The target is ribonuclease H from Anaerobutyricum, possibly a single domain of it: MEVHIYIGTDSKAPRVQPRKYGYVLACTLKGKLATKQGFKETTGTYNRATLEAITEAVARVVKPSEIHIHTENVLILTMLEENLDRWEQNGYVTTKGEPVANGDLWKQLKEKAGENLLLSEPGKHEYSMWIQEQLKRVTTNC

The starting binder is a nanobody, numbered sequentially along its chain: DVQLQASGGGSVQAGGSLRLSCVASQNDIKFQAMGWYRQVPGSQRERVALILNDNIEYAGSVEGRFTISRDNAKNSIYLQMNNLKPEDSAVYYCRAATRREYWGQGTQVTVSS

Computed backbone of the complex, before any changes:
Amino acid sequence: MEVHIYIGTDSKAPRVQPRKYGYVLACTLKGKLATKQGFKETTGTYNRATLEAITEAVARVVKPSEIHIHTENVLILTMLEENLDRWEQNGYVTTKGEPVANGDLWKQLKEKAGENLLLSEPGKHEYSMWIQEQLKRVTTNC
Amino acid sequence: DVQLQASGGGSVQAGGSLRLSCVASQNDIKFQAMGWYRQVPGSQRERVALILNDNIEYAGSVEGRFTISRDNAKNSIYLQMNNLKPEDSAVYYCRAATRREYWGQGTQVTVSS
Repeated sequence: MEVHIYIGTDSKAPRVQPRKYGYVLACTLKGKLATKQGFKETTGTYNRATLEAITEAVARVVKPSEIHIHTENVLILTMLEENLDRWEQNGYVTTKGEPVANGDLWKQLKEKAGENLLLSEPGKHEYSMWIQEQLKRVTTNC
Repeated sequence: DVQLQASGGGSVQAGGSLRLSCVASQNDIKFQAMGWYRQVPGSQRERVALILNDNIEYAGSVEGRFTISRDNAKNSIYLQMNNLKPEDSAVYYCRAATRREYWGQGTQVTVSS
């Protein structure tokens, strides 16, 4: 099955701060587009928030699938493509032997991916503006 | 960089058989997904057969007639197409993916009635 995950955040600032993120899962079932979505608040870096969004969305894929991950966060997609397999083999450490940043979430993503194939789709996407509008509307219910 | 070379297309009468082959340029890469797709001009490319890890899936229109297989020693995947019909006429593309997807150049299959 082919699944598309579209990611957005309210800020790309690199520092640790409160952030909102959202995602859309889309696939075609019996010739019809089916979508699911999620929005959350978190505290962390842009990279950590992106990775949280990806991990949560991937965990909602029920049937083993080819998953296309759409995000403007090229650095996360590069790490997914070039580093994640090595990190799984070496226990999530850098070449200097230090823990990989966000290694806890990278490990969780690998575990949640299971038999899914994760593919990178960098750049703005068709849900970019829609997610931004939803994030403005998703103020706290508290 | 990985290159995929597709071959084995041609013309055949309805009820005939063809075997498509796709060879990868690198033999030390383990692909997580390997598959065949087809496209008729003016239509969207459709998935015909997929190997995802150890699972095999077929499009309903070809199930029972087509068989996908792979030979890791030759870095190749195959599509055995039996009982061909005119509606199977298309350009057939092979695809392989691990962290990126790679596409073959396509091979034409033409089935005459």

All structures and binding outcomes here are computed predictions, not measurements.

What happens when the binder's Lys30 changes to Asn in CDR1 and Thr98 to Lys in CDR3? The design ranks about level with the starting sequence, which remains the parent sequence, the one on which changes are made. Position 30 has no stable target contact either way. Thr98 only grazes target Leu117 and Leu118, and lysine adds just a brush with Asp85.

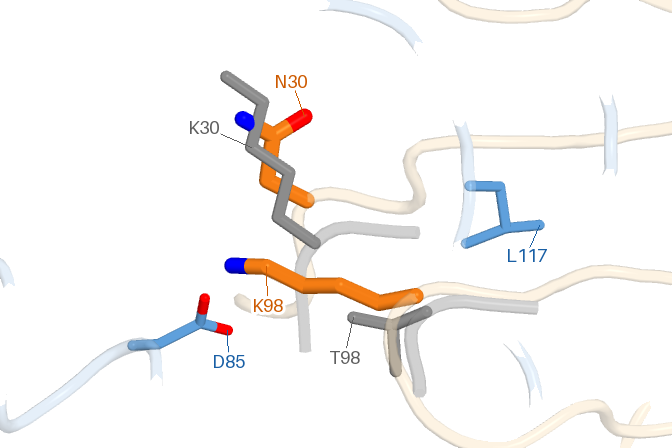
Thr98 to Lys and Lys30 to Asn, with old side chains in gray, new ones in orange, and target Asp85 and Leu117 in blue. Each close-up shows one of several predicted models, with close polar atoms joined by dashes; the text goes by what most predictions agree on, which may be fewer bonds.

How does changing Arg99 to Phe in CDR3 affect the binder? It is predicted to be neutral and is not kept. Arginine rests against target Glu81, while phenylalanine also reaches Leu77, Leu80, Leu118 and Ser120, with a backbone hydrogen bond to Ser120. Broader contact alone is apparently not enough here.

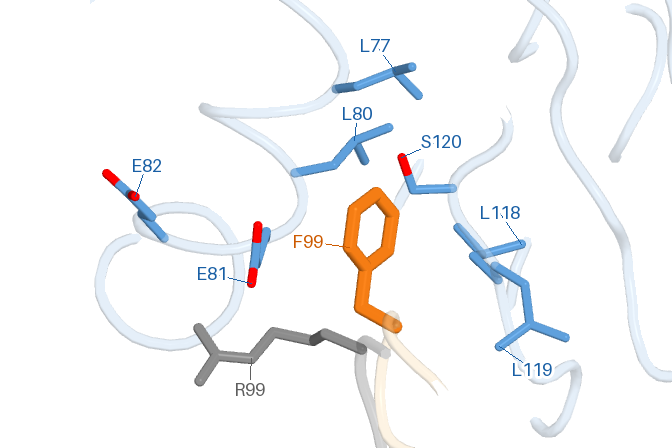
Arg99 to Phe, with target Leu77, Leu80, Glu81, Leu118 and Ser120.

What about Arg95 to Ser together with Glu101 to Ala, both in CDR3? This design scores far below the parent sequence and cannot be placed reliably on the target. Arg95 forms a salt bridge with target Glu66, whereas Glu101 sits near the like charge of target Glu121. Losing the bridge probably outweighs any relief from repulsion, though neither change is tested alone.

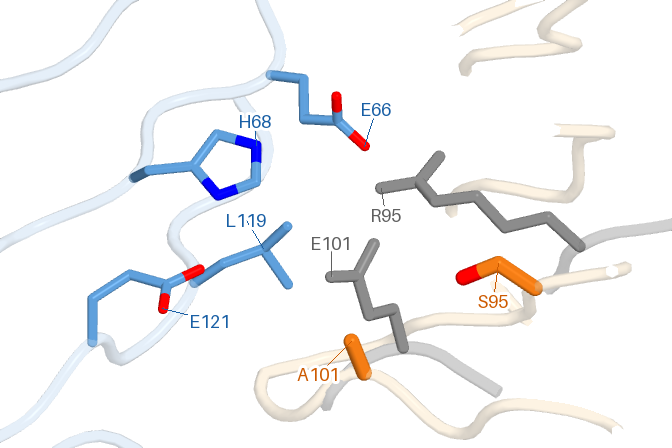
Arg95 to Ser and Glu101 to Ala, with target Glu66 and Glu121.

How does the binder fare with Leu52 to Val in CDR2 and Arg95 to Pro? It ranks far worse, with no dependable binding arrangement. In the parent sequence, Leu52 lies against target Pro64 and Ser65. Valine shortens that side chain, while proline removes the charge that pairs with target Glu66 and restricts the backbone. Both designs lacking Arg95 fall sharply, which suggests that its salt bridge matters.

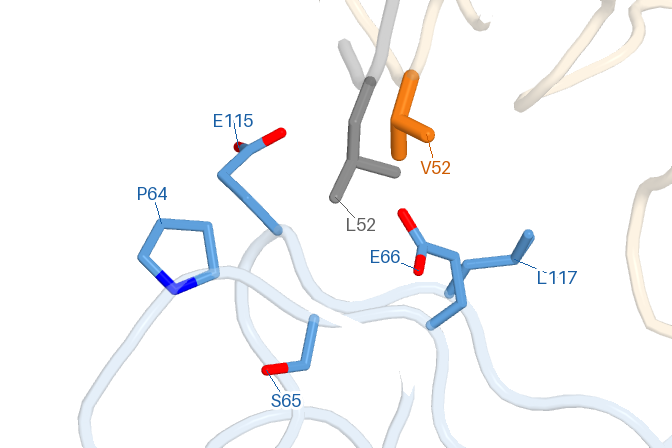
Leu52 to Val, with target Pro64, Ser65 and Glu66.

What follows from Gln32 to His in CDR1? The change is predicted to diminish binding greatly. Glutamine hydrogen-bonds to the backbone of target Asn116 and leans on Leu117, but with histidine the binder's placement becomes uncertain. A rigid ring may be unable to position a hydrogen-bonding group as the flexible amide does.

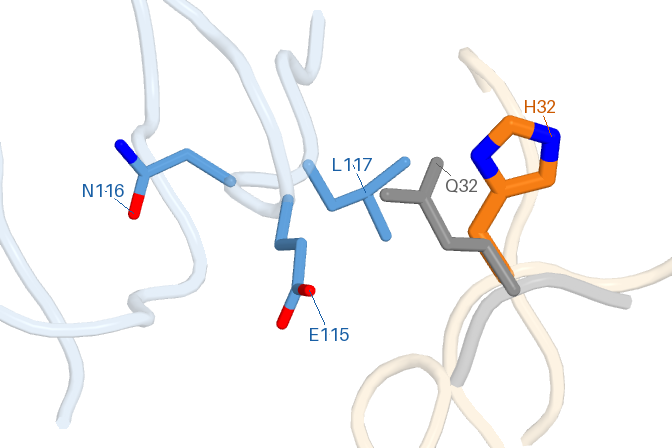
Gln32 to His, with target Glu115, Asn116 and Leu117.

Where does Asn53 to Ser in CDR2 leave the design? It scores about the same, so the parent sequence stands. Serine preserves asparagine's hydrogen bond to the backbone of target Glu115 and settles against that residue, while binder Asp54 comes near its negative charge. Either small polar side chain seems adequate.

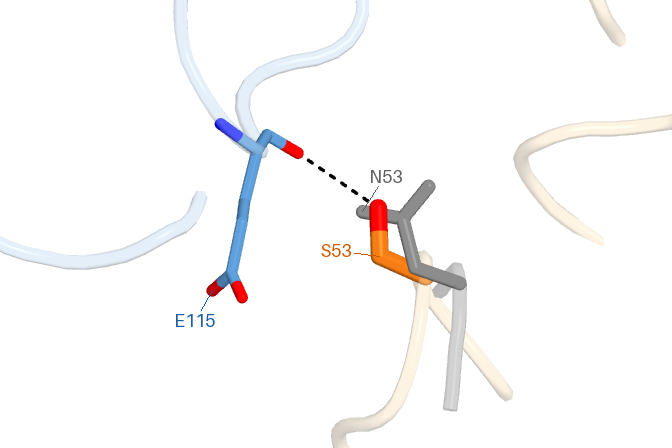
Asn53 to Ser, with target Glu115.

What is the effect of Ala97 to Tyr in CDR3? It is predicted to be strongly deleterious. Alanine lightly touches Leu117 and Leu119 on a target strand, and tyrosine leaves no credible model of the complex. There is probably too little room for an aromatic ring.

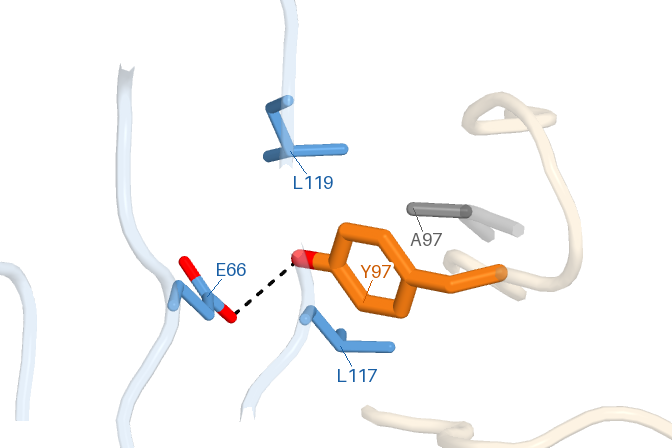
Ala97 to Tyr, with target Glu66, Leu117 and Leu119.

What if CDR3 takes both Arg99 to Val and Arg100 to Tyr? The design is predicted to bind worse. Valine keeps the contact with target Glu81 and adds Leu80. Tyr100 lies against and hydrogen-bonds to Glu81, where arginine only skims Glu81 and Glu82. These contacts do not explain the decline, although removing positive charges beside an acidic stretch of the target may contribute.

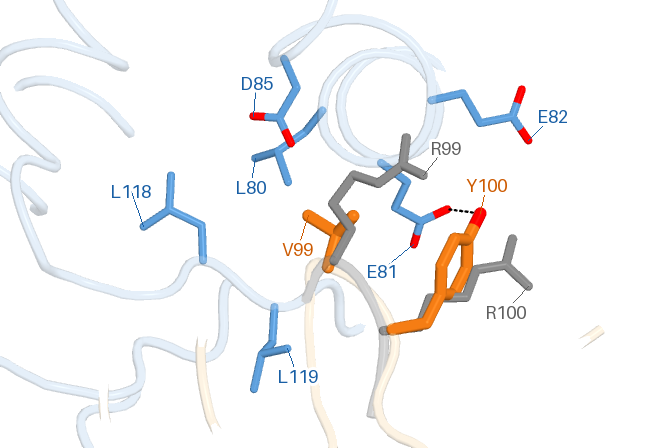
Arg99 to Val and Arg100 to Tyr, with target Leu80, Glu81, Glu82 and Asp85.

How does a binder with Leu52 to Met and Thr98 to Lys compare? It scores above the parent sequence, and both changes are carried forward. Methionine touches target Pro64 and Ser65 as leucine does, while Lys98 replaces threonine's faint contacts with a salt bridge to Asp85 on a target helix. Binder Ala97 now meets target Leu117, and binder Arg99 contacts target Leu80 and hydrogen-bonds to its backbone, although binder Leu50 eases away from target Glu66. Lys98 forms no such bridge when paired with Asn30, so the two changes may cooperate, and neither can take sole credit.

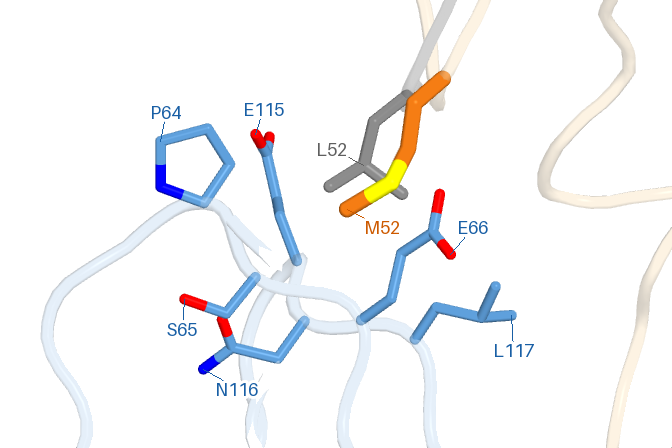
Leu52 to Met, with target Pro64, Ser65 and Leu117.

What does Gln32 to Val do to this binder? The design ranks worse. Valine retains the contact with target Leu117 but has no polar group to replace glutamine's hydrogen bonds to the backbone of Glu115 and Asn116. Binder Ala97 also loses its packing, and Arg99 its bond to target Leu80. Taken with the histidine result, this suggests that the target loop needs glutamine's reach as well as its polarity.

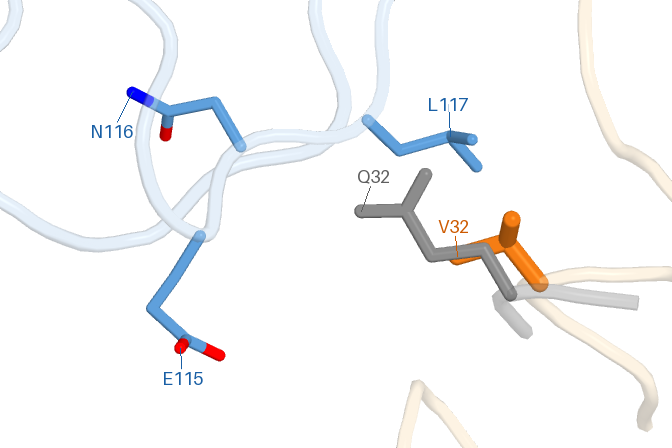
Gln32 to Val, with target Glu115, Asn116 and Leu117.

What comes of Leu50 to Lys in CDR2? It is predicted to boost binding and joins the parent sequence. Leucine hardly reaches target Glu66, whereas lysine forms a salt bridge with it. Giving this acidic strand residue another positive partner, alongside binder Arg95, likely outweighs the accompanying loss of contact between binder Ala97 and target Leu117.

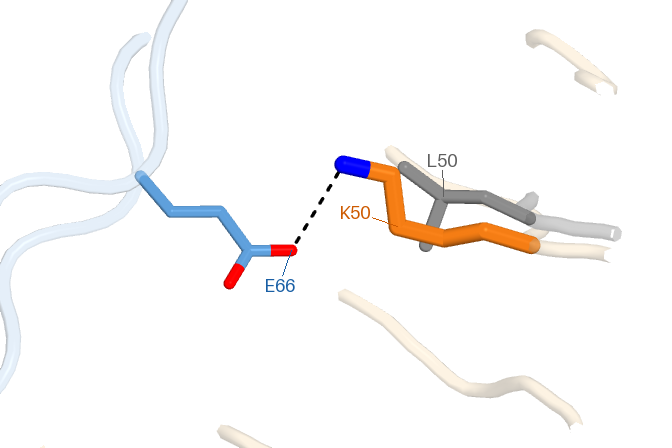
Leu50 to Lys, with target Glu66.

How does the binder respond to Asn53 to His? It scores below the parent sequence. Histidine keeps the hydrogen bond to the backbone of target Glu115 and presses on Glu115 and Leu117, while binder Met52 regains contact with target Pro64 and Ser65. However, binder Gln32 loses its bond to target Asn116. The ring may disturb that neighboring interaction in a way that the smaller asparagine and serine do not.

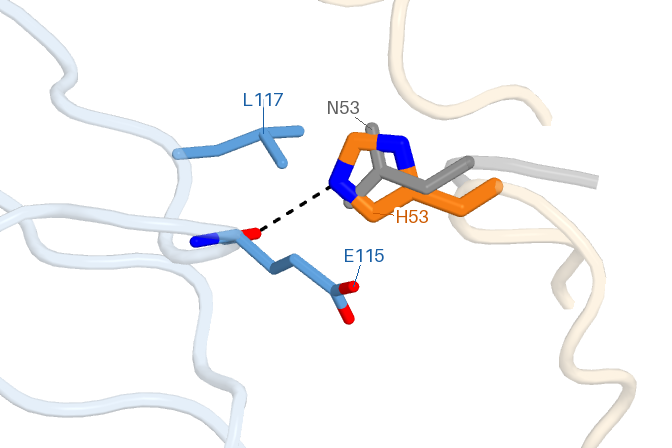
Asn53 to His, with target Glu115 and Leu117.

What results from pairing Met52 to Asn with Arg99 to Asn in the binder? The design is predicted to bind far worse. Position 52 trades packing against target Leu117 for a hydrogen bond to the backbone of Glu115, while binder Asn53 loses its own bond there. Asn99 stays against target Leu80 and Glu81 but lacks arginine's salt bridge to Asp85 and hydrogen bond to Leu80. New packing by binder Ala97 and Lys98 evidently does not compensate, and either change could be responsible.

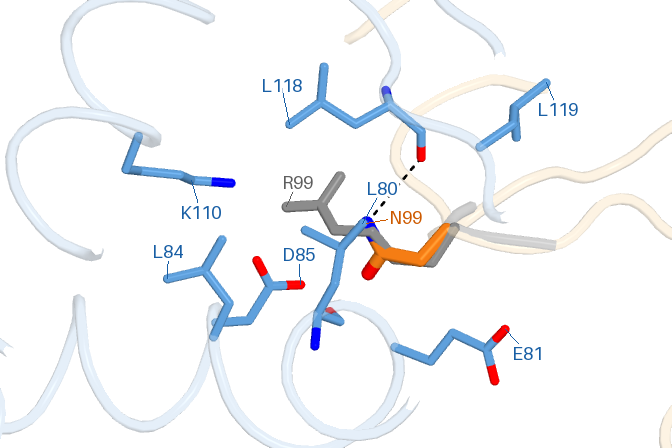
Arg99 to Asn, with target Leu80, Glu81, Asp85 and Leu118.

And what of the binder's Arg99 to Ala alone? It is predicted to be neutral, and arginine stays. Alanine still touches target Leu80 and Glu81 and keeps the backbone hydrogen bond with Ser120. It gives up the Asp85 salt bridge and the bonds to Leu80 and Leu118, but also removes a positive charge near target Lys110, so these effects may cancel. This tolerance hints that the preceding design suffers from something beyond the loss of arginine.

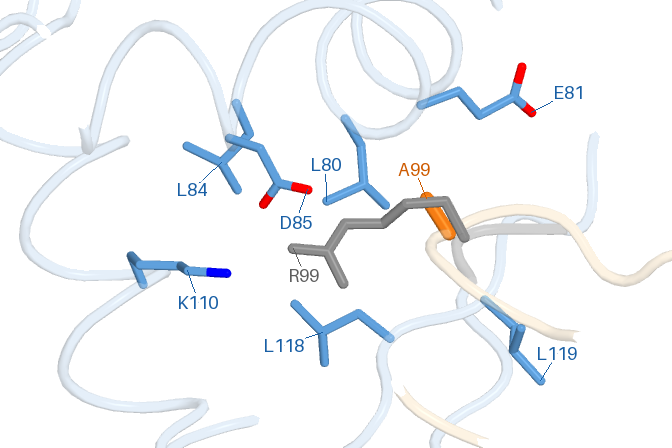
Arg99 to Ala, with target Leu80, Glu81, Asp85 and Lys110.

How does Arg99 to Tyr play out in the binder? The design ranks better and becomes the parent sequence. Tyrosine nestles against target Leu80, Glu81, Asp85 and Leu118 and retains the backbone pairing with Leu118 and Ser120. Where arginine attracts Asp85 but repels Lys110, tyrosine hydrogen-bonds to both. Binder Ala97 also returns to target Leu117. A hydroxyl that can both donate and accept hydrogen bonds may be what phenylalanine lacks, though that change is tested in an earlier parent sequence.

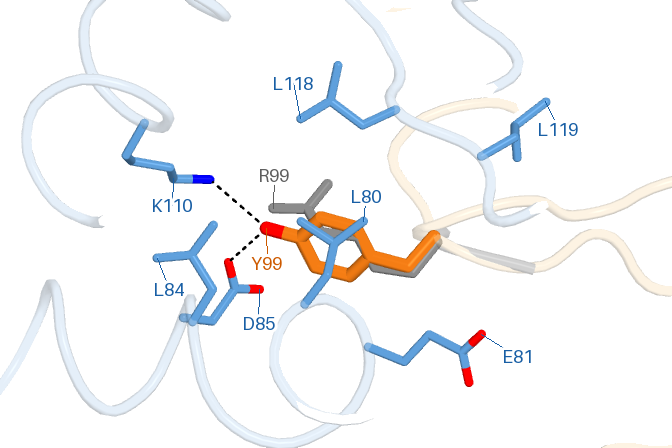
Arg99 to Tyr, with target Leu80, Glu81, Asp85, Lys110 and Leu118.

What happens with Ala97 to Val in CDR3? The change is predicted to be deleterious. The side chain's contact shifts from target Leu117 to Leu119. Binder Gln32 loses its bond to target Asn116, binder Tyr99 loses its backbone bond with target Leu118, and binder Glu101 meets target Leu119 and nears the like charge of Glu66. As with tyrosine here, extra bulk seems to push the binder out of position.

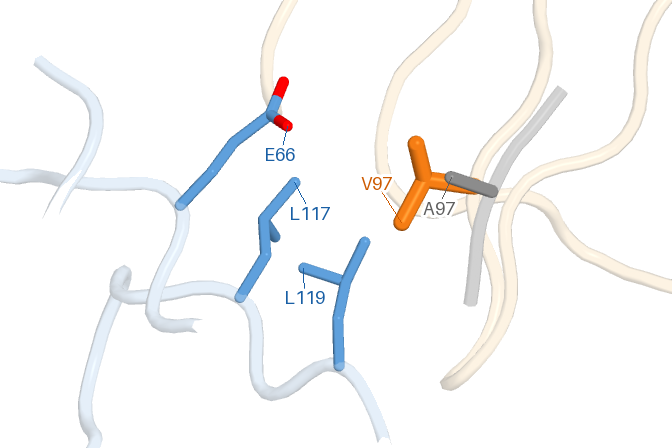
Ala97 to Val, with target Glu66, Leu117 and Leu119.

The best design overall combines Leu50 to Lys, Leu52 to Met, Thr98 to Lys and Arg99 to Tyr. It ranks far better than the starting sequence, and its interface is predicted with confidence.

Its sequence is: DVQLQASGGGSVQAGGSLRLSCVASQNDIKFQAMGWYRQVPGSQRERVAKIMNDNIEYAGSVEGRFTISRDNAKNSIYLQMNNLKPEDSAVYYCRAAKYREYWGQGTQVTVSS

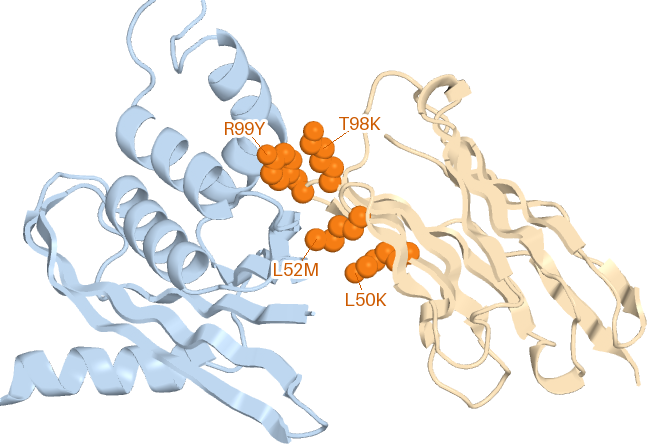
The whole final complex, with the target in pale blue, the binder in pale orange and side chains that differ from the start as orange spheres.

The predictions favor a binder that meets this target's acidic residues with positive charges: Lys50 and Arg95 for target Glu66, and Lys98 for target Asp85. Along the backbone of target Glu115 and Asn116, they favor glutamine at binder position 32 and a small polar residue at 53, with Met52 supplying packing nearby. Tyrosine is preferred at binder position 99, where it can cover the target's leucines and link Asp85 with Lys110.

The changes to avoid are added bulk at binder position 97, histidine or valine at 32, and histidine at 53. Paired changes also caution against removing Arg95, putting asparagine at both 52 and 99, or combining Val99 with Tyr100. Extra contacts alone do not reliably improve predicted binding, which appears to depend more on matching local charge while preserving hydrogen bonds to the target's backbone.